The target was ribosomal RNA small subunit methyltransferase E from Aliicoccus persicus.

Target sequence: MQRYFTAQDVEIDDLIVMSQEDTHHMKNVMRMATDDTIEIVDNKSQLFVAKIETIDERVRVRVIEARVDKSELPVETTLFVPLLKGDKLDWLLQKATELGAVHIKLYEADRAVVKLDQKKKEKKLQRFEKIVKEAAEQSKRLKVPSLKFVGNAKSLTIDDYDRFFIAYERLSGDASKQLNRMLTDDLKRIACIFGPEGGFSNAEVESLHDANAVRLGPRILRAETAPLYFLSALSIKYE

Starting nanobody, numbered sequentially rather than by an antibody scheme: QVQLVESGGGLVQPGRSLRLSCAASGYLSGVLRVAWYRQAPGKQRELVASIFLNGTTKYADSVKGRFTISRDNGKNTVYLQMNSLKPEDTAVYYCNVKTKEYWGQGTQVTVSS

Backbone model:
Amino acid sequence: MQRYFTAQDVEIDDLIVMSQEDTHHMKNVMRMATDDTIEIVDNKSQLFVAKIETIDERVRVRVIEARVDKSELPVETTLFVPLLKGDKLDWLLQKATELGAVHIKLYEADRAVVKLDQKKKEKKLQRFEKIVKEAAEQSKRLKVPSLKFVGNAKSLTIDDYDRFFIAYERLSGDASKQLNRMLTDDLKRIACIFGPEGGFSNAEVESLHDANAVRLGPRILRAETAPLYFLSALSIKYE
Amino acid sequence: QVQLVESGGGLVQPGRSLRLSCAASGYLSGVLRVAWYRQAPGKQRELVASIFLNGTTKYADSVKGRFTISRDNGKNTVYLQMNSLKPEDTAVYYCNVKTKEYWGQGTQVTVSS
């Protein structure tokens, strides 16, 4: 059963007019018919089953059933990730969505090779939003991760979170246990910042001095892998 | 969280030395920065020295060349070596890992004839 997201608040018996994009996917890609059923997630992350009532320029579905879903991580996770080379960022966005990220913030890392002006950021954001939306649908999420370009490390506010981590691979082996000790039951909003291929600059480390440094296991992880390790650790701890 | 206890203060004559210790009860090796602050009577608390996990150190101008900060992660301890002490170094000295977290009682340093 295909899952789609709506910006509306939904109740049983509502008639939902599907977006042009979702209509195209339902009609032309999936070749759905009248009386076929789909899943709808509303603006409040509530899950419903709906039946296709009409198929014309826009598909219309009737909400027939509310369902309980517990697929979301019980913690609100924010990833601060740098721009990465090639397809690595696309892959990261897809896999972080599958692993339960809620907010993905693209920050300006000092040692990032990739740099974008404002126009390129806006165009890339539209494409990234499609990637995370599709990944959220495929993985049966109740949320599409939010995406935002933010400033450099100096502009970040650590105090917005119950716990703010920095994934810092130069830590001694003792630091590999720090993540587990710091993932406590009282946390609701967790963030982690990850460095680019070239690592964090000294200035970035100094500006983030109140963050909690953690090493993500005993091996060296690629920049696109580190966020996935972190999310997997959250799943093991909190699910 | 890391709990910190300062020690090693005392009364000393000008020109002498003291070594302050900051013992952590928690895991220090995951802490990006440890810093020493001081507060003299009637003055604002000021940063004296800091040491970062990457080895970088920073000092207030008033103590540069006289004070040395170091950390021993194996002993969960940060040190402040204070040489050539002056009366203006008289203060309560605190170690801290996060400026918005708990401040301990500190350790009194008095430099007087």
């Amino acid at each position: 059963m295909q899952r789609y997201f709506t910006a509306q608040d939904v109740e049983i018996d509502d008639l939902i007019v599907m977006s042009q994009e979702d209509t195209h996917h339902m009609k032309n890609v999936m070749r759905m018919a009248t009386d076929d059923t789909i899943e709808i997630v509303d603006n409040k992350s509530q899950l419903f089953v709906a039946k296709i009532e009409t198929i014309d320029e826009r598909v219309r579905v009737r909400v027939i059933e509310a369902r309980v879903d517990k697929s979301e991580l019980p913690v609100e996770t924010t990833l601060f990730v740098p721009l990465l080379k090639g397809d690595k960022l696309d892959w990261l966005l897809q896999k972080a969505t599958e692993l339960g990220a809620v907010h993905i913030k693209l920050y300006e890392a000092d040692r990032a090779v990739v740099k974008l002006d404002q126009k390129k950021k806006e165009k890339k954001l539209q494409r990234f939003e499609k990637i995370v939306k599709e990944a959220a649908e495929q993985s049966k999420r109740l949320k599409v991760p939010s995406l935002k370009f933010v400033g450099n490390a100096k502009s970040l506010t650590i105090d917005d979170y119950d716990r703010f981590f920095i994934a810092y691979e130069r830590l001694s082996g003792d630091a590999s246990k720090q993540l587990n000790r710091m993932l406590t039951d009282d946390l609701k909003r967790i963030a982690c910042i990850f460095g680019p291929e070239g690592g964090f600059s000294n200035a970035e480390v100094e500006s983030l001095h109140d963050a909690n440094a953690v090493r993500l296991g005993p091996r060296i992880l690629r920049a696109e892998t580190a966020p996935l390790y972190f999310l997997s650790a959250l799943s093991i701890k909190y699910e | 969280q890391v709990q910190l206890v300062e020690s090693g203060g005392g009364l000393v004559q000008p020109g002498r030395s003291l070594r302050l210790s900051c013992a952590a009860s928690g895991y220090l090796s995951g802490v990006l920065r440890v810093a020493w602050y001081r507060q003299a009577p009637g003055k604002q608390r000021e940063l004296v020295a800091s040491i970062f996990l990457n080895g970088t150190t920073k000092y207030a101008d008033s103590v540069k060349g006289r004070f040395t900060i170091s950390r021993d992660n194996g002993k969960n301890t940060v040190y402040l070596q204070m040489n050539s002490l002056k009366p203006e170094d008289t203060a309560v000295y605190y170690c801290n890992v996060k400026t918005k977290e708990y401040w301990g009682q500190g350790t009194q340093v008095t430099v007087s004839s």

All structures and outcomes described here were predicted by computation, and none was tested experimentally.

The first trial made two swaps in the starting nanobody, Y27E and F52H. Tyr27, in CDR1, had rested against the target's Asp174, Gln178 and Arg181, and Phe52, in CDR2, against its Glu206. The variant was a poorer predicted binder, so the starting design remained the parent, the best design so far and the basis for the next trial. The variant could not be placed reliably on the target. Loss of aromatic surface may have mattered, but neither swap could be blamed individually.

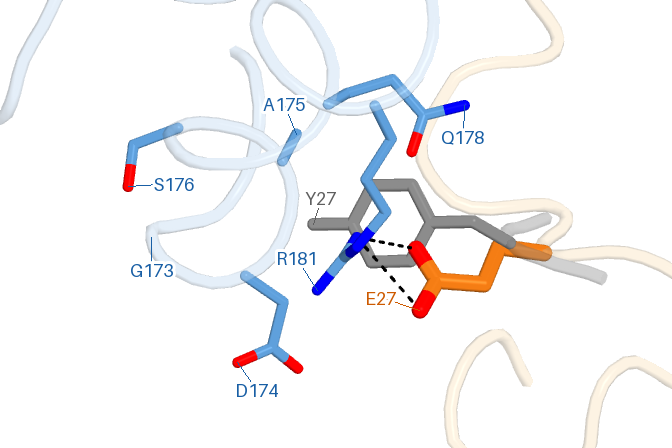
The Y27E swap, with the old side chain in gray, the new one in orange, and target residues including Asp174, Gln178 and Arg181 in blue. These views use one predicted model apiece and draw its polar contacts as dashes; the text follows the consensus of the predictions, so the two can differ.

The second trial, K98G, removed a CDR3 side chain that had lain against the target's Asp210 and formed hydrogen bonds to that residue's backbone and to Asn212. The swap was predicted to diminish binding. No dependable model of the complex emerged, although glycine could not have made the lysine's side-chain contacts, and this parent may have relied on them.

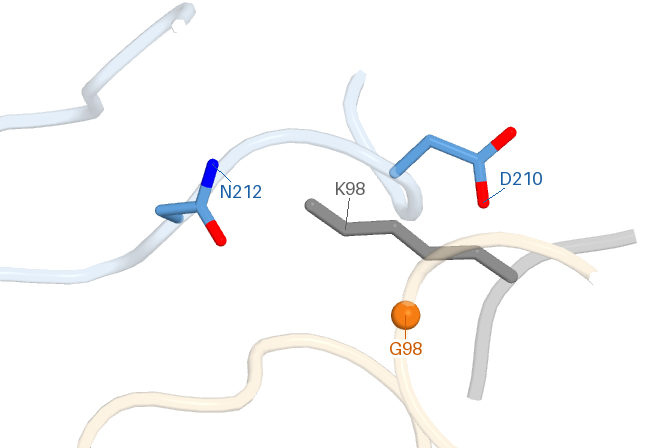
The K98G swap beside the target's Asp210 and Asn212.

In the third trial, F52R and T99R put arginines near acidic target residues: Phe52 had leaned on Glu206, and Thr99 of CDR3 had only grazed Asp210. The result was a poorer predicted binder. Its position on the target was uncertain, so no new salt bridge could be established. Offering complementary charges was apparently not enough.

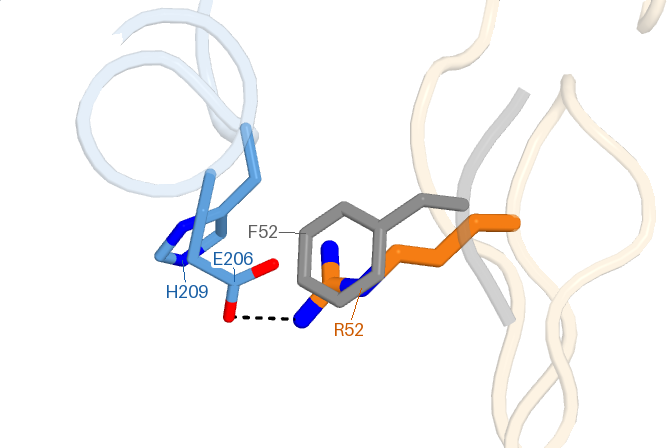
The F52R swap with the target's Glu206 and His209.

The fourth trial, L32F, enlarged a CDR1 leucine that sat among the target's Ile166, His209 and Ala213. This was predicted to diminish binding. The phenylalanine's contacts could not be assigned with confidence, but a rigid ring may have fitted badly in a space that accommodated a smaller aliphatic group.

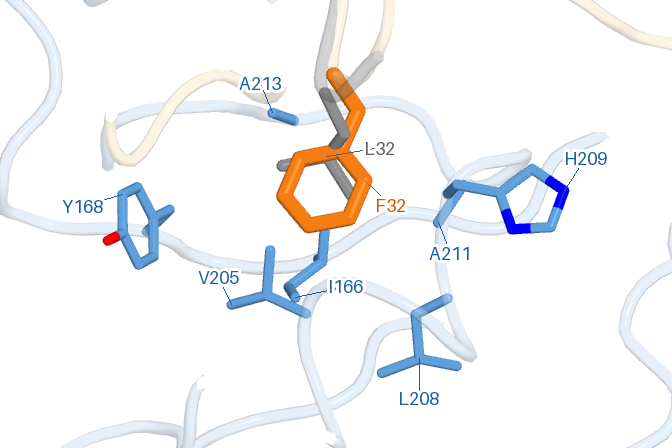
The L32F swap among target residues including Ile166, His209 and Ala213.

The fifth trial combined K58R with K98S. Lys58, in CDR2, had formed a salt bridge with the target's Glu206, while Lys98 had engaged its Asp210 and Asn212. The pair gave a poorer predicted binder with no well-defined bound arrangement. Arginine could in principle have kept the salt bridge, whereas serine lacked the charge and reach of lysine, but their separate effects were unknown.

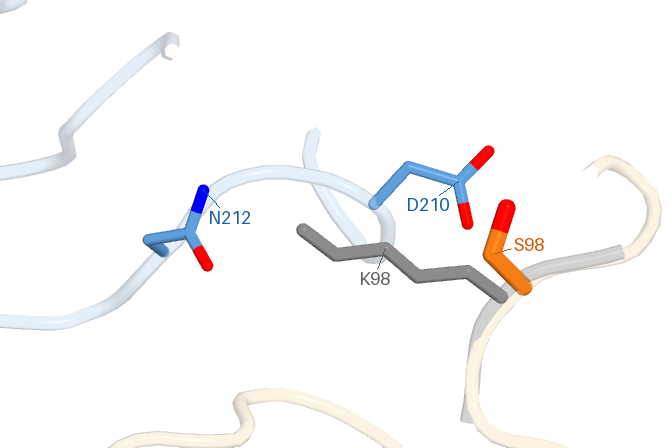
The K98S swap next to the target's Asp210 and Asn212.

The sixth trial, L32I, exchanged the leucine lying against the target's Ile166, His209 and Ala213 for its isomer. The swap was predicted to boost binding, and this variant became the parent. Ile32 kept those contacts and also reached the target's Val205 and Ala211, although the binder's neighboring Arg33 lost its hydrogen bond to His209. Branching closer to the backbone probably matched this largely hydrophobic patch better without adding volume.

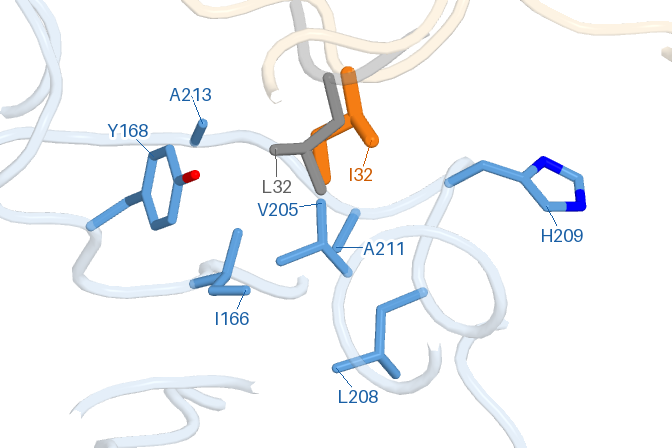
The L32I swap with target residues including Ile166, Val205, His209, Ala211 and Ala213.

The seventh trial made the same exchange in CDR2, L53I, where the leucine had touched the target loop residues Tyr168 and Leu171. The variant was a better predicted binder and took over as the parent, now carrying both isoleucines. Ile53 touched the same residues, so the contacts alone did not explain the gain; a subtly better fit was one possibility.

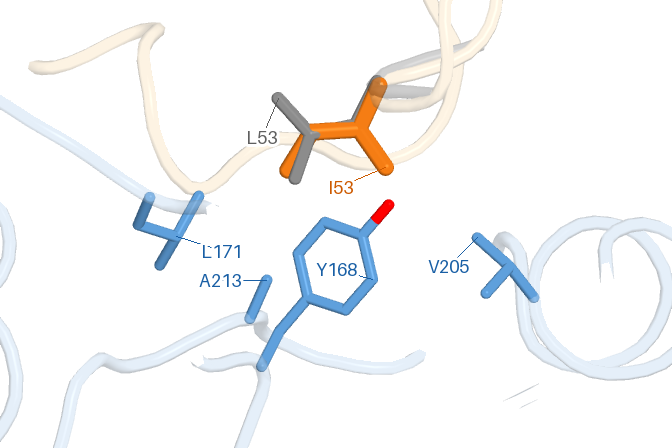
The L53I swap with the target's Tyr168, Leu171, Val205 and Ala213.

The eighth trial, K98E, reversed the charge of a lysine that in this parent still lay against the target's Asp210, though without its earlier hydrogen bonds. The reversal was predicted to diminish binding. Glu98 made only marginal contact with Asp210, and the binder's Phe52 lost a contact with the target's His209. Repulsion between the acidic side chains was a plausible cause.

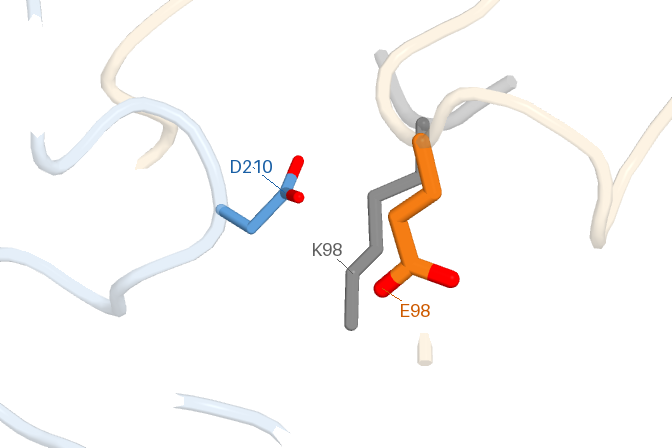
The K98E swap beside the target's Asp210.

The ninth trial altered CDR2 with F52K and N54Y. Phe52 had rested on the target's Glu206 and His209, and Asn54 had formed a hydrogen bond with its Asn202. Together the swaps produced a poorer predicted binder. Lys52 lay against Glu206 and bonded to its backbone. Tyr54 spread over the target's Tyr168, Arg170, Asn202, Val205 and Glu206, hydrogen bonding to Tyr168 and, through its own backbone, to Glu206. Elsewhere, the binder's Tyr27 gained a hydrogen bond to the Ala213 backbone, its Ile32 traded Ala211 for Glu206, and its Ile53 parted from Tyr168 and Leu171. The new interactions seemed to come at the cost of more useful hydrophobic packing.

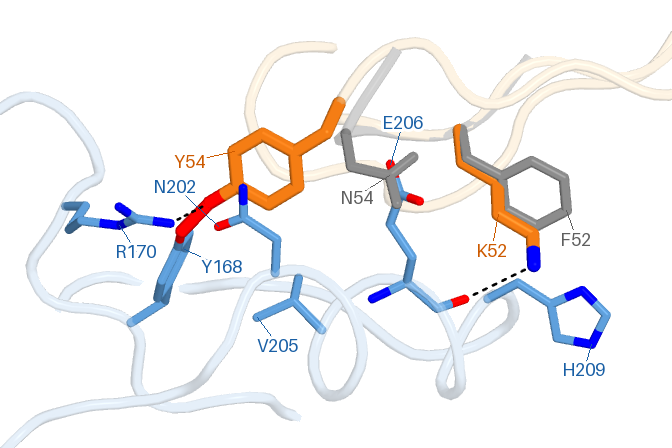
The N54Y and F52K swaps, with the old binder superimposed on the new pose, near target residues including Tyr168, Asn202, Glu206 and His209.

In the tenth trial, I32W replaced the isoleucine nestled among the target's Ile166, Val205, His209 and Ala211. This variant was a far poorer predicted binder. Trp32 contacted the target's Ile166, Tyr168, Val205, Leu208, His209 and Ala213, with hydrogen bonds to the backbone at Val205 and Leu208, and CDR2 gained some packing on Val205 and Glu206. However, the backbone hydrogen bond between the binder's Gly30 and Ala213 disappeared, as did the bond from the binder's Thr56 to Glu206. The bulky ring probably pushed the loops out of register, consistent with the earlier result for phenylalanine.

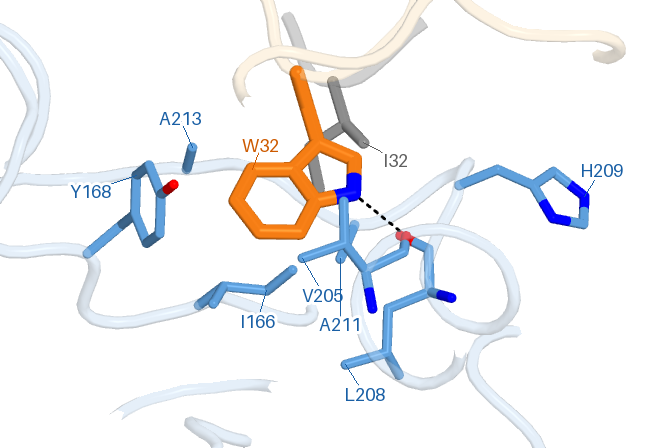
The I32W swap amid target residues including Ile166, Tyr168, Val205, Leu208 and His209.

The eleventh trial paired Y27F with F52L, where Tyr27 had touched the target's Gln178 and Phe52 its Glu206 and His209. The combination was predicted to diminish binding. Phe27 still met Gln178, but Leu52 reached only Glu206, and the binder's Thr56 lost both its packing and its hydrogen bond to that glutamate. The thinner CDR2 contact may have been responsible, although a role for the missing tyrosine hydroxyl could not be excluded.

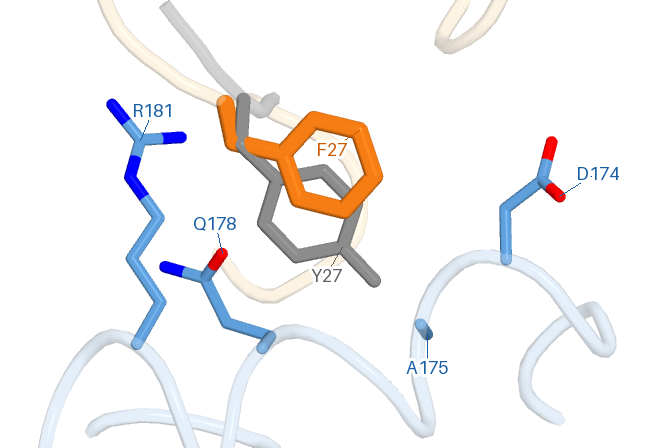
The Y27F swap with the target's Asp174, Ala175, Gln178 and Arg181.

The twelfth trial brought tyrosines into CDR1 through S29Y and R33Y. Ser29 had just brushed the target's Leu171 and Ala175, while Arg33 had lain along its His209. A poorer predicted binder resulted. Tyr29 scarcely reached the target's Gln178 and Met182, and Tyr33 simply kept the His209 contact. The rings appeared to add little packing, but the contacts gave no clear reason for the decline.

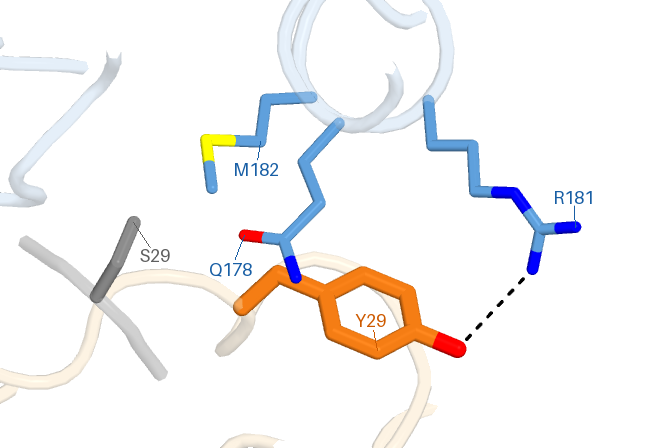
The S29Y swap, with the old binder overlaid on the new pose, near the target's Gln178, Arg181 and Met182.

The thirteenth trial joined N54T with K98G. Asn54 had been hydrogen bonded to the target's Asn202, and Lys98 had rested on its Asp210. The pair was predicted to boost binding, and both swaps passed into the new parent. Thr54 settled against Asn202, Val205 and Glu206 on a target helix and formed a hydrogen bond with Glu206. Gly98 hardly met Asp210, and the binder's Phe52 lost its His209 contact. Threonine's methyl and hydroxyl groups plausibly suited this partly polar surface. K98G alone had been unfavorable, but in a different parent whose lysine made hydrogen bonds, so the gain could not be assigned to either swap.

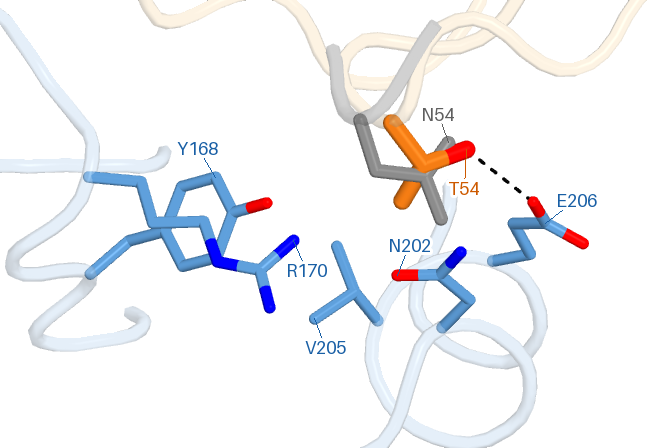
The N54T swap with target residues including Asn202, Val205 and Glu206.

The fourteenth trial, T99H, changed a CDR3 threonine that only skimmed the target's Asp210. Predicted binding was essentially unchanged, and the parent was kept. His99 lay against the target's His209 and hydrogen bonded to it, while its backbone bonded to Asp210. These polar contacts may only have repaid the cost of displacing water.

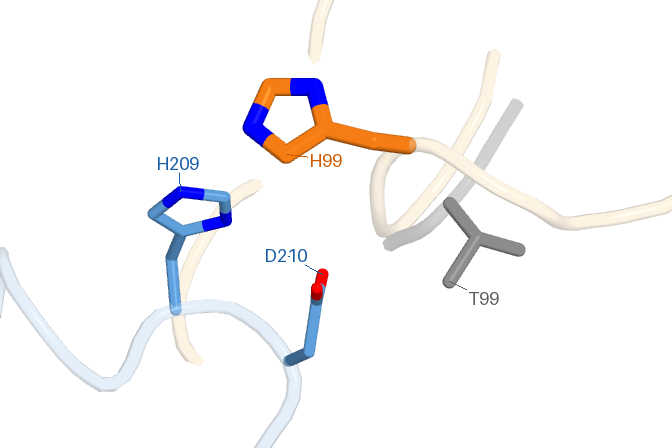
The T99H swap beside the target's His209 and Asp210.

The best design overall came from the thirteenth trial and carried L32I, L53I, N54T and K98G. It was a far better predicted binder than the starting nanobody, and its interface was modelled with moderate confidence.

Final sequence: QVQLVESGGGLVQPGRSLRLSCAASGYLSGVIRVAWYRQAPGKQRELVASIFITGTTKYADSVKGRFTISRDNGKNTVYLQMNSLKPEDTAVYYCNVGTKEYWGQGTQVTVSS

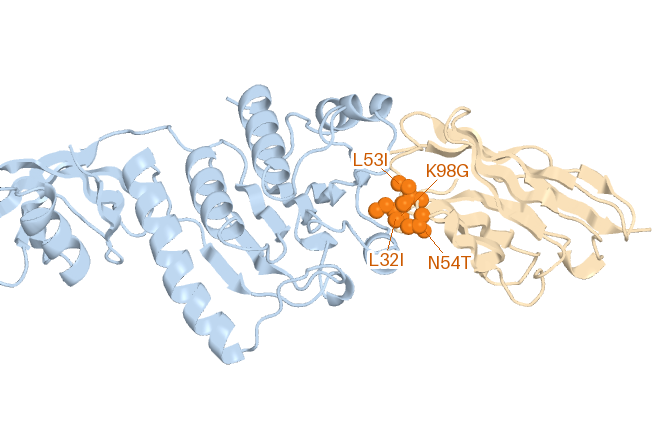
The whole final complex, with the target in pale blue, the binder in pale orange, and the side chains that differ from the start as orange spheres.

Against this target, the predictions favored an interface carried by CDR1 and CDR2, with compact, beta-branched side chains at its center. On the binder, this meant isoleucine at position 32 against Val205, His209 and Ala211, and isoleucine at 53 against Tyr168 and Leu171. Threonine at 54, tested only alongside K98G, joined Thr56 in hydrogen bonding to the target's Glu206. Around these, the best design kept Gly30 bonded to the target backbone at Ala213, Tyr27 against Ala175 and Gln178, Arg33 against His209, and Phe52 against Glu206. Every variant that replaced Tyr27, Arg33 or Phe52 was a poorer predicted binder, although none of these residues was changed alone.

The predictions disfavored aromatic bulk at binder position 32 and glutamate at 98, opposite the target's Asp210, even though the best design did without lysine there. They also disfavored large side chains whose new contacts came at the expense of the Gly30 backbone bond or the packing of Ile53.